# Nanobody variants against a Strongyloidea transthyretin-like protein

The target was a transthyretin-like family protein from Strongyloidea.

Target sequence: MRPVVTVLLTISTAFTCDLTAKLLSESNEPVWAQFLFHNGTESPVYEFKSKDSNHTVNIMGSPCNMKPTVLKSYKEKPGRDSKPLGESSAFIEGVGMLDYQIYANSPPRMGMRLGVSCGFGDCGARG

Starting nanobody, numbered sequentially rather than by an antibody scheme: QVQLVESGGGLVQPGRSLRLSCAASGYTSSIIVTAWYRQAPGKQRELVASIHKKGATNYADSVKGRFTISRDNGKNTVYLQMNSLKPEDTAVYYCNVNIRDYWGQGTQVTVSS

Folding the sequences together gives this model.
């Protein structure tokens, strides 16, 4: 009798967050924004020269919602110790797309979300 | 530039089915999320279903289990299979790409006894 060894491959289906964030300026004046990602790293500083200026940012993780994703905005190009104009902070997760609006005189706002859950924070509208 | 053409709308009786198509052309490699929205007269446009380029799907609660969003092999056409249609599904249905970027002209769906 041959011993039958069954190798059970445990396929770990790690949930992989894959978010596409569209940042859109609603300001006629220059504004700047930067993410602090859920994993503690920072994005580049994005410059928005005029209204309808935009940037597209990919956010990835396994998962993304253990810490907040924070978008900070600035009225001047930020340096090391610059104080943000405001921020949008939220716990987000999923595979999808969301947008943010950047303003000259108020905090950034999360807009619409498609395929992105927001459990807590400055959540926008679904769809 | 992306152009979207919806088709497949019409007048049907409650309980019947329709299949909507959204054909995309132009710079289709930029498409990340394709979605179906609907708008009834005097109401706000609402999300119906979406499909991500990686295949993930999402549905409005009002259509779950009745509607199915899918994409063809070339990934240039997205479908909305609408089963068990109800009068409250009556609306103009719009195809959308990347949230606010590109919209079709819409196709009318009317469910009436």

All structures and outcomes here were computed predictions, not measurements, and may not reflect real binding.

## CDR2 and neighbouring contacts

The first variant changed binder serine 50 to aspartate, in CDR2. Against the starting design, the predicted binding outcome was a gain. Ser50 had no steady partner, whereas Asp50 grazed target Leu114 and Gly115. The larger side chain may have begun to fill a gap, though such light contact did not explain why a negative charge should help. Asp50 was carried forward.

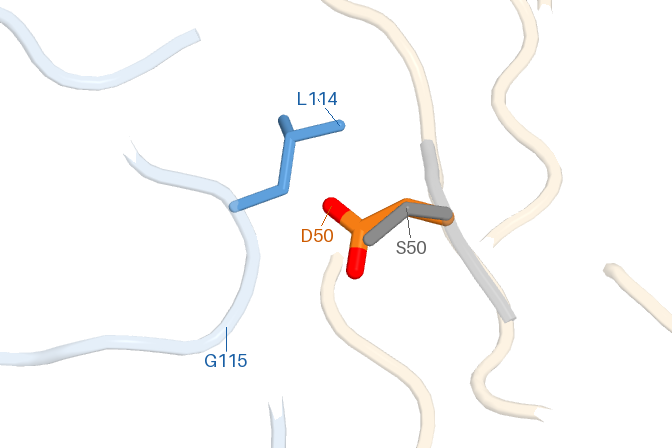
Serine 50 to aspartate, with the old side chain in gray, the new one in orange, and target Leu114 and Gly115 in blue. Here and below, any dashes link polar atoms that lie close in one sampled model; the description keeps to bonds found in a majority of the models.

With histidine 52 to isoleucine in CDR2, plus asparagine 98 to glutamine and aspartate 101 to glutamate in CDR3, predicted affinity fell far below that of the best design so far. Binder His52 had rested on target Val95 and Gly96. Binder Asn98 had touched target Met97 and made a backbone hydrogen bond to target Lys22, which also formed a salt bridge with binder Asp101. The variant could not be placed reliably, leaving the cause unresolved.

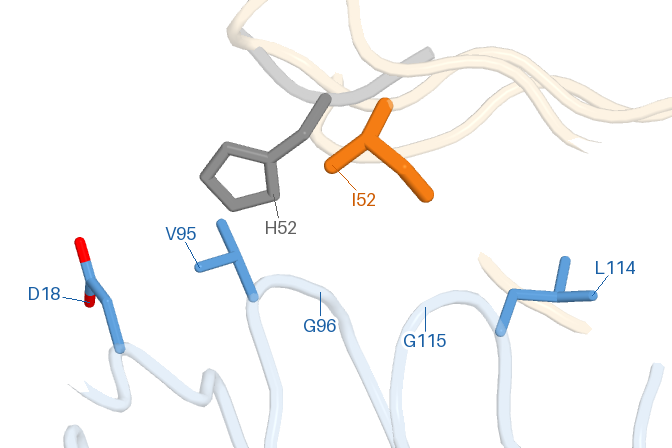
Histidine 52 to isoleucine, with target Asp18, Val95, Gly96 and Leu114.

## CDR1 and CDR3 around target Met97

Following isoleucine 32 to leucine in CDR1, the target was expected to be bound less well than by the best design so far. Binder Ile32 had lain against target Thr20 and Met97, but Leu32 kept only Thr20. Moving the branch point of the side chain probably cost a useful hydrophobic contact, and Ile32 stayed.

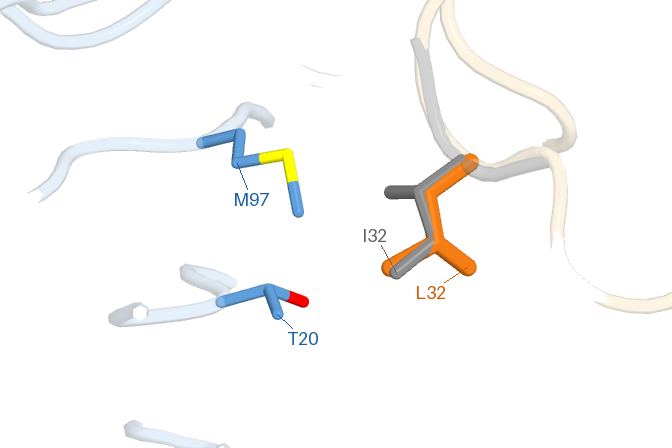
Isoleucine 32 to leucine, with target Thr20 and Met97.

For isoleucine 99 to leucine with arginine 100 to lysine, both in CDR3, the modelled result was a gain over the best design so far. Binder Leu99 met the same hydrophobic patch as Ile99: target Met97, Leu98, Met112 and Leu114. Binder Arg100 had formed a salt bridge with target Asp99 and leaned on Met112, while Lys100 only brushed target Lys22. Binder Asp101 also lost its salt bridge to that lysine. Leucine may have fitted the patch better, but the contacts did not explain the gain. Both mutations were kept.

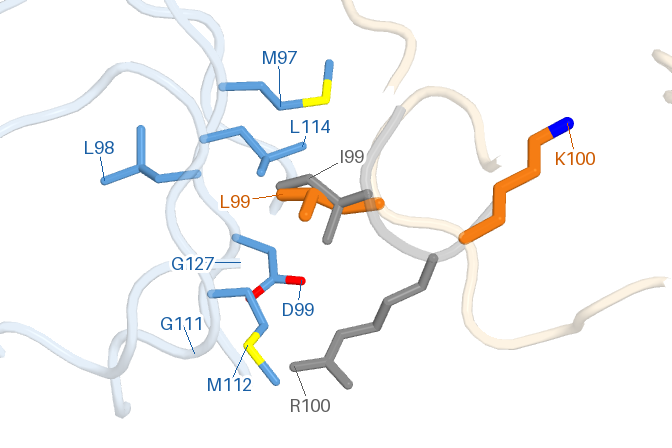
Isoleucine 99 to leucine and arginine 100 to lysine, with target Met97, Leu98, Asp99, Met112 and Leu114.

## The surface around target Leu114

With aspartate 50 to asparagine and tyrosine 59 to leucine introduced in CDR2, computed affinity dropped sharply. Binder Asp50 by now sat against target Leu114, whereas Asn50 only skimmed Leu114 and Gly115. Binder Leu59 lost the tyrosine's faint contact with target Arg126, and the nanobody shifted. Either original residue might have helped set its position, and both stayed.

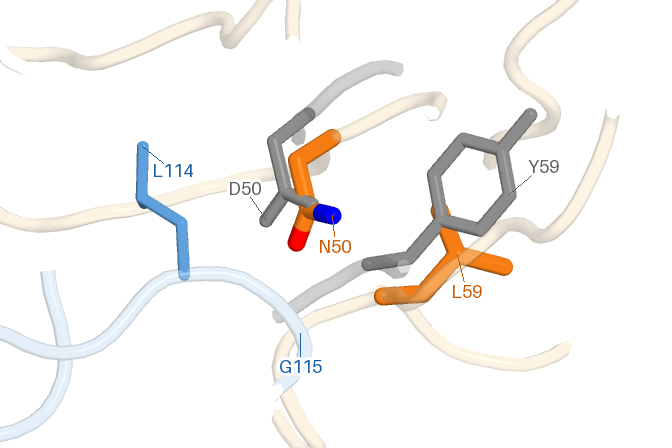
Aspartate 50 to asparagine and tyrosine 59 to leucine, with target Leu114 and Gly115.

Following valine 33 to isoleucine, asparagine 58 to serine and asparagine 98 to aspartate, one in each CDR, the target was predicted to be bound better than by the best design so far. Binder Ile33, one carbon larger, kept target Leu114 and also reached Met97. Binder Ser58 exchanged a glancing contact with target Gly115 for a hydrogen bond to Arg126.

Binder Asp98 retained the contact with target Met97 and the backbone hydrogen bond to Lys22, whose positive charge might suit an acidic neighbour. Binder Ala35 also settled onto target Leu114. No single mutation could be credited, and all three were carried forward.

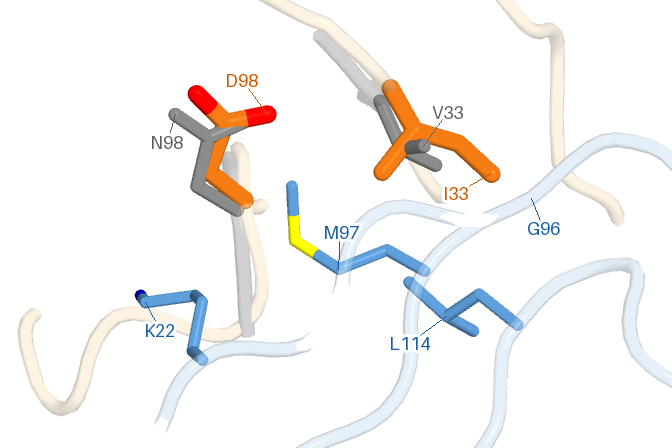
Valine 33 to isoleucine and asparagine 98 to aspartate, with target Lys22, Met97 and Leu114.

The predicted outcome for isoleucine 33 to phenylalanine in CDR1 and lysine 54 to arginine in CDR2 was a large loss against the updated design. Binder Ile33 had spanned target Met97 and Leu114, and binder Lys54 had formed a salt bridge with target Asp18. No dependable complex emerged. The aromatic ring may have been too bulky, although arginine, with the same charge as lysine but a different shape, could also have contributed.

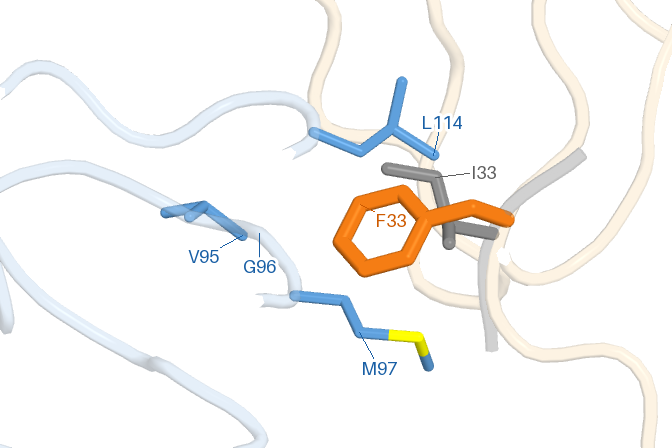
Isoleucine 33 to phenylalanine, with target Val95, Gly96, Met97 and Leu114.

With alanine 35 to serine in CDR1 and serine 58 to threonine in CDR2, modelled affinity fell steeply. Binder Ala35 had touched target Leu114, and binder Ser58 had hydrogen-bonded to target Arg126. The variant's placement was uncertain, but a hydroxyl beside the leucine or an extra methyl beside the hydrogen bond could have spoiled the fit.

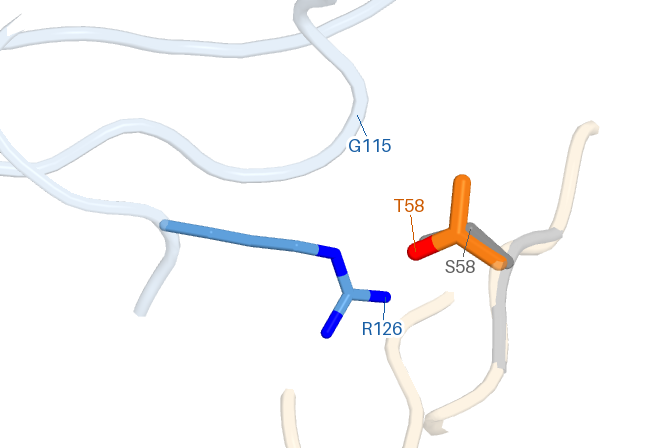
Serine 58 to threonine, laid onto the earlier design's pose, with target Gly115 and Arg126.

## The target strands from Asp18 to Met112

After lysine 54 to glutamine and leucine 99 to glycine, the target was expected to be held far more weakly than by the best design so far. No trustworthy bound structure was obtained. Neutral glutamine could not form the salt bridge to target Asp18, and glycine had no side chain to cover target Met97, Leu98, Met112 and Leu114. Either change might have been enough.

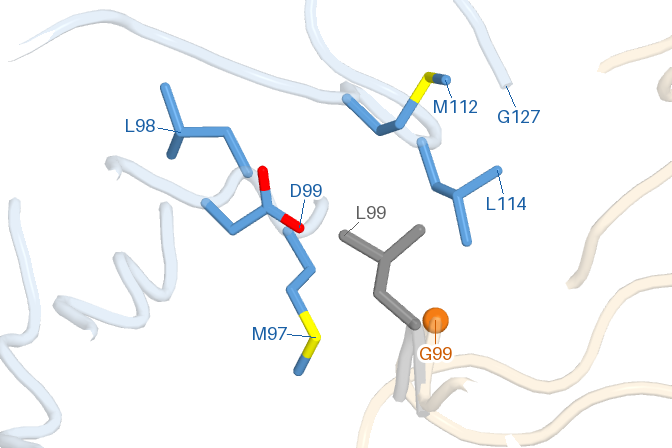
Leucine 99 to glycine, overlaid on the earlier pose, with target Met97, Leu98, Met112 and Leu114.

Alanine 35 to tyrosine with lysine 54 to leucine gave a heavy loss in computed binding. A large ring replaced the methyl that had faced target Leu114, and the charge that had paired with target Asp18 was gone. Crowding and a missing salt bridge were both plausible causes, but the new contacts could not be established.

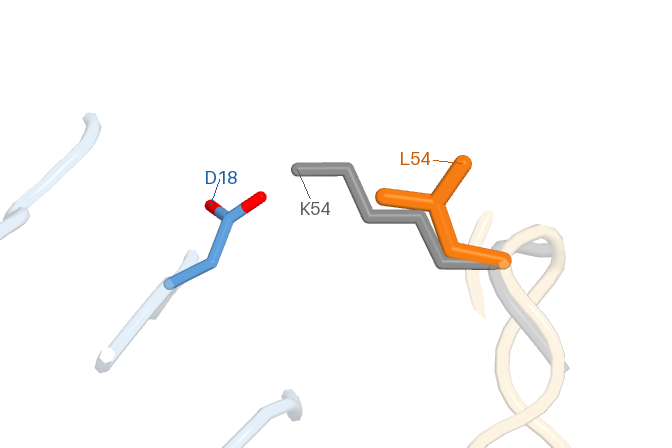
Lysine 54 to leucine, overlaid on the earlier pose, with target Asp18.

With aspartate 50 to serine, serine 58 to proline and leucine 99 to proline introduced, predicted affinity fell a long way. The original residues had engaged target Leu114, Arg126 and the hydrophobic patch, respectively, and the variant found no convincing placement. Proline restricts the backbone and lacks an amide hydrogen, so it may have distorted CDR2 or CDR3, while Ser50 undid an earlier gain.

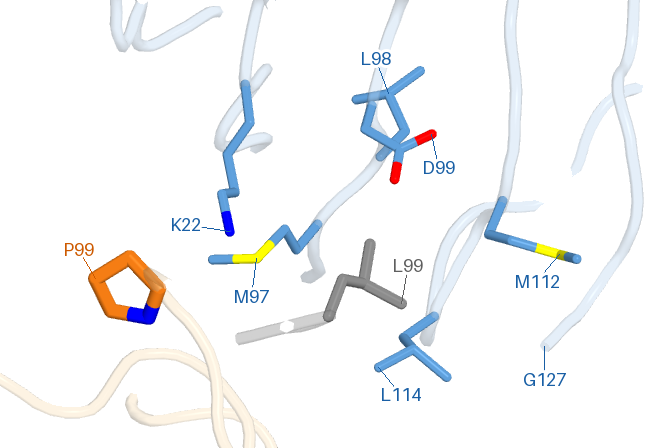
Leucine 99 to proline, overlaid on the earlier pose, with target Met97, Leu98, Met112 and Leu114.

Following histidine 52 to tyrosine alone, the target was predicted to be bound far worse than by the best design so far. Binder His52 had lain over target Val95 and Gly96, whereas the Tyr52 complex was poorly defined. Glycine leaves the strand's backbone exposed, and the compact, polar histidine ring may have suited that surface. The earlier variant containing Ile52 was consistent with this reading.

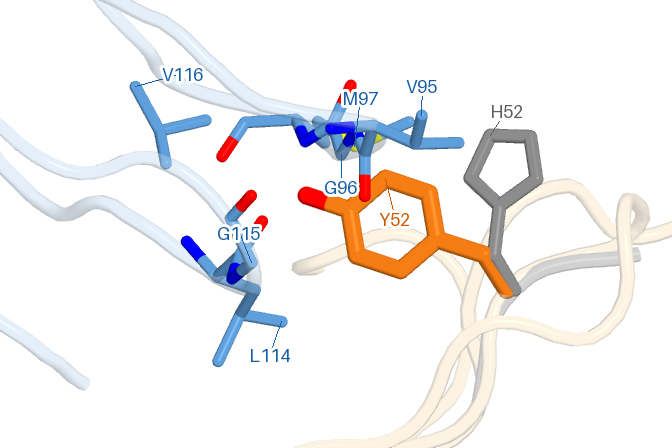
Histidine 52 to tyrosine, overlaid on the earlier pose, with target Val95, Gly96 and Leu114.

## The CDR1 face

For alanine 35 to arginine with aspartate 98 to asparagine, the modelled binding outcome was a large loss. Binder Ala35 had contacted target Leu114, and binder Asp98 had contacted target Lys22 and Met97. Their replacements could not be located with confidence. Because earlier designs had tolerated Asn98, a long, charged arginine beside the leucine was the likelier cause, though it was not tested alone.

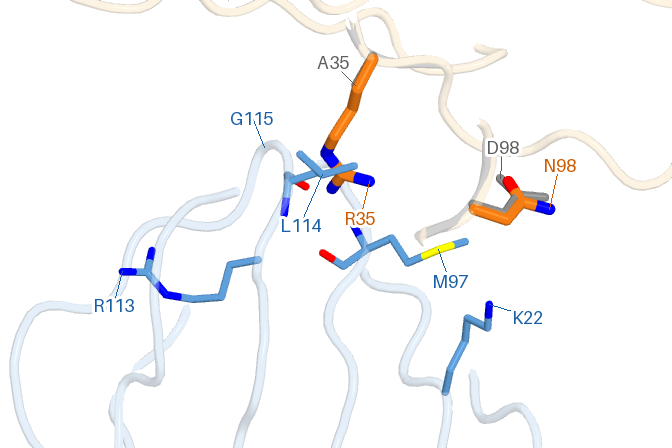
Aspartate 98 to asparagine and alanine 35 to arginine, overlaid on the earlier pose, with target Lys22, Met97 and Leu114.

With isoleucine 32 to tyrosine and isoleucine 33 to valine, expected affinity dropped far below that of the best design so far. The two binder isoleucines had together covered target Thr20, Met97 and Leu114, and no reliable arrangement replaced theirs. Val33 had been accommodated before, so suspicion fell mainly on the bulky tyrosine, without proof.

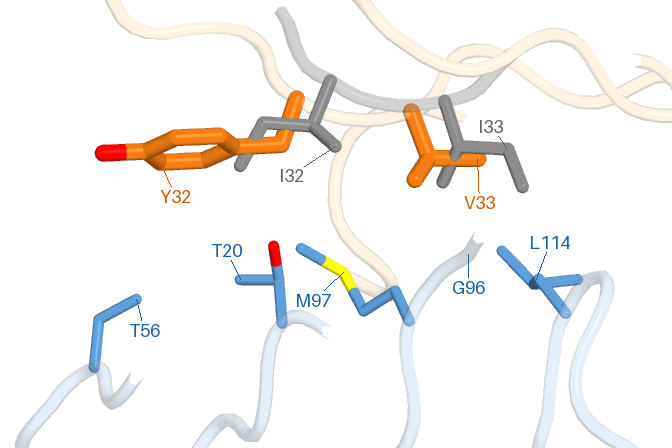
Isoleucine 33 to valine and isoleucine 32 to tyrosine, with target Thr20, Met97 and Leu114.

## CDR2 near target Gly115 and Arg126

After aspartate 50 to proline and tyrosine 59 to serine, the target was predicted to be bound much less well. The nanobody took up a different orientation, with binder Pro50 against target Phe120 instead of Leu114, and binder Ser59 lacking the tyrosine's light touch on target Arg126. Both variants that changed this pair moved the binder, which suggested a role in positioning without showing which residue played it.

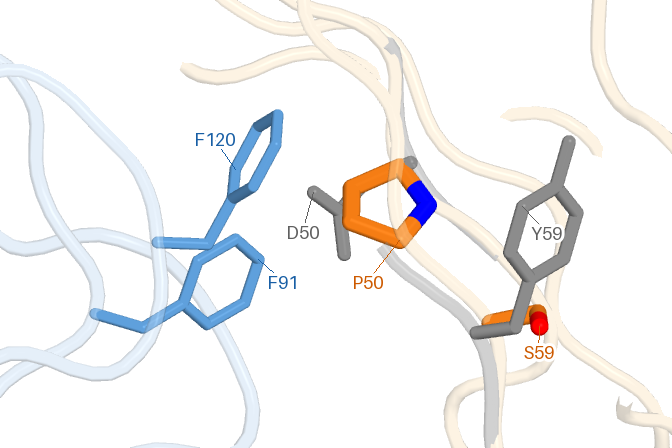
Aspartate 50 to proline and tyrosine 59 to serine, with the old binder laid onto the new pose beside target Phe91 and Phe120.

The computed outcome for aspartate 50 to serine, serine 58 to histidine and leucine 99 to isoleucine was a loss against the best design so far. Binder Ser50 left target Leu114 and only grazed Gly115, and binder His58 brushed target Arg126 without the hydrogen bond. Binder Ile99 kept the leucine's partners. In the framework, binder Tyr37 gained contact with target Met112 but lost its hydrogen bond to the backbone of Gly127. The missing hydrogen bonds and looser contact at position 50 may together have explained the decline.

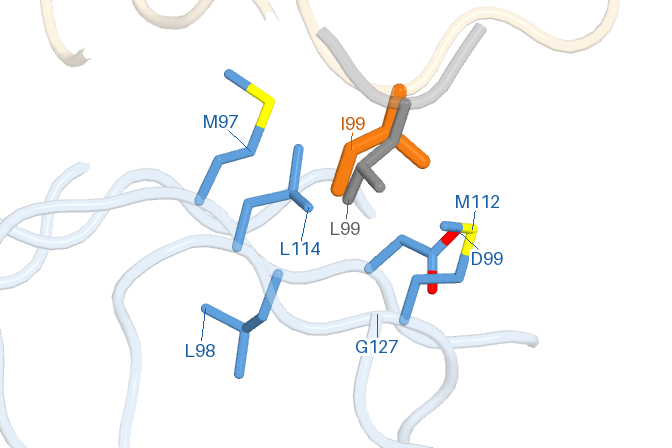
Leucine 99 to isoleucine, with target Met97, Leu98, Met112 and Leu114.

## The whole interface

The best design overall came from the sixth variant and was predicted to bind far better than the start, with a confidently modelled interface. Its new residues were Ile33, Asp50, Ser58, Asp98, Leu99 and Lys100.

Final sequence: QVQLVESGGGLVQPGRSLRLSCAASGYTSSIIITAWYRQAPGKQRELVADIHKKGATSYADSVKGRFTISRDNGKNTVYLQMNSLKPEDTAVYYCNVDLKDYWGQGTQVTVSS

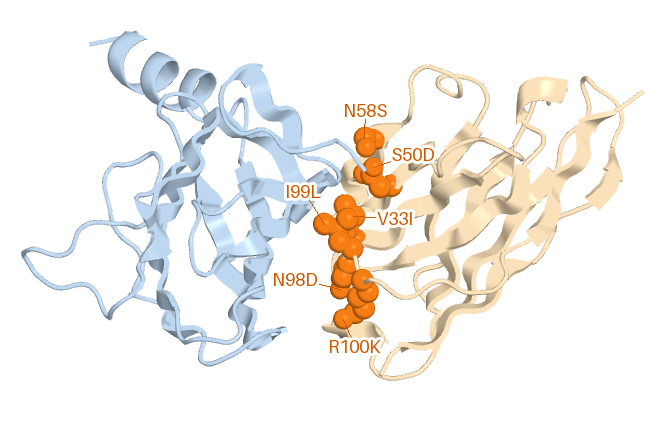
The final complex, with the target in pale blue, the binder in pale orange and side chains that differ from the start as orange spheres.

The predictions favored aliphatic side chains over the target's hydrophobic strands: binder Ile32 and Ile33 at target Met97, binder Leu99 across the patch, and a small binder Ala35 at target Leu114. Framework Leu47 and Tyr37 of the binder extended the interface to target Gly127.

Around this core, they favored binder Asp50 beside target Leu114, binder His52 and Ala56 over target Val95, a positive binder Lys54 facing target Asp18, and hydrogen bonds from binder Ser58 to target Arg126 and from binder Asp98, through the backbone, to target Lys22. The starting CDR3 salt bridges appeared dispensable, and binder Lys100 was tolerated close to the like charge of target Lys22.

The clearest things to avoid were tyrosine at binder position 52 and leucine at 32, each tested alone. Combined mutations argued less directly against bulky rings at 32 or 33, larger or polar residues at 35, glycine or proline at 99, and replacing Asp50, Lys54, Ser58 or Tyr59.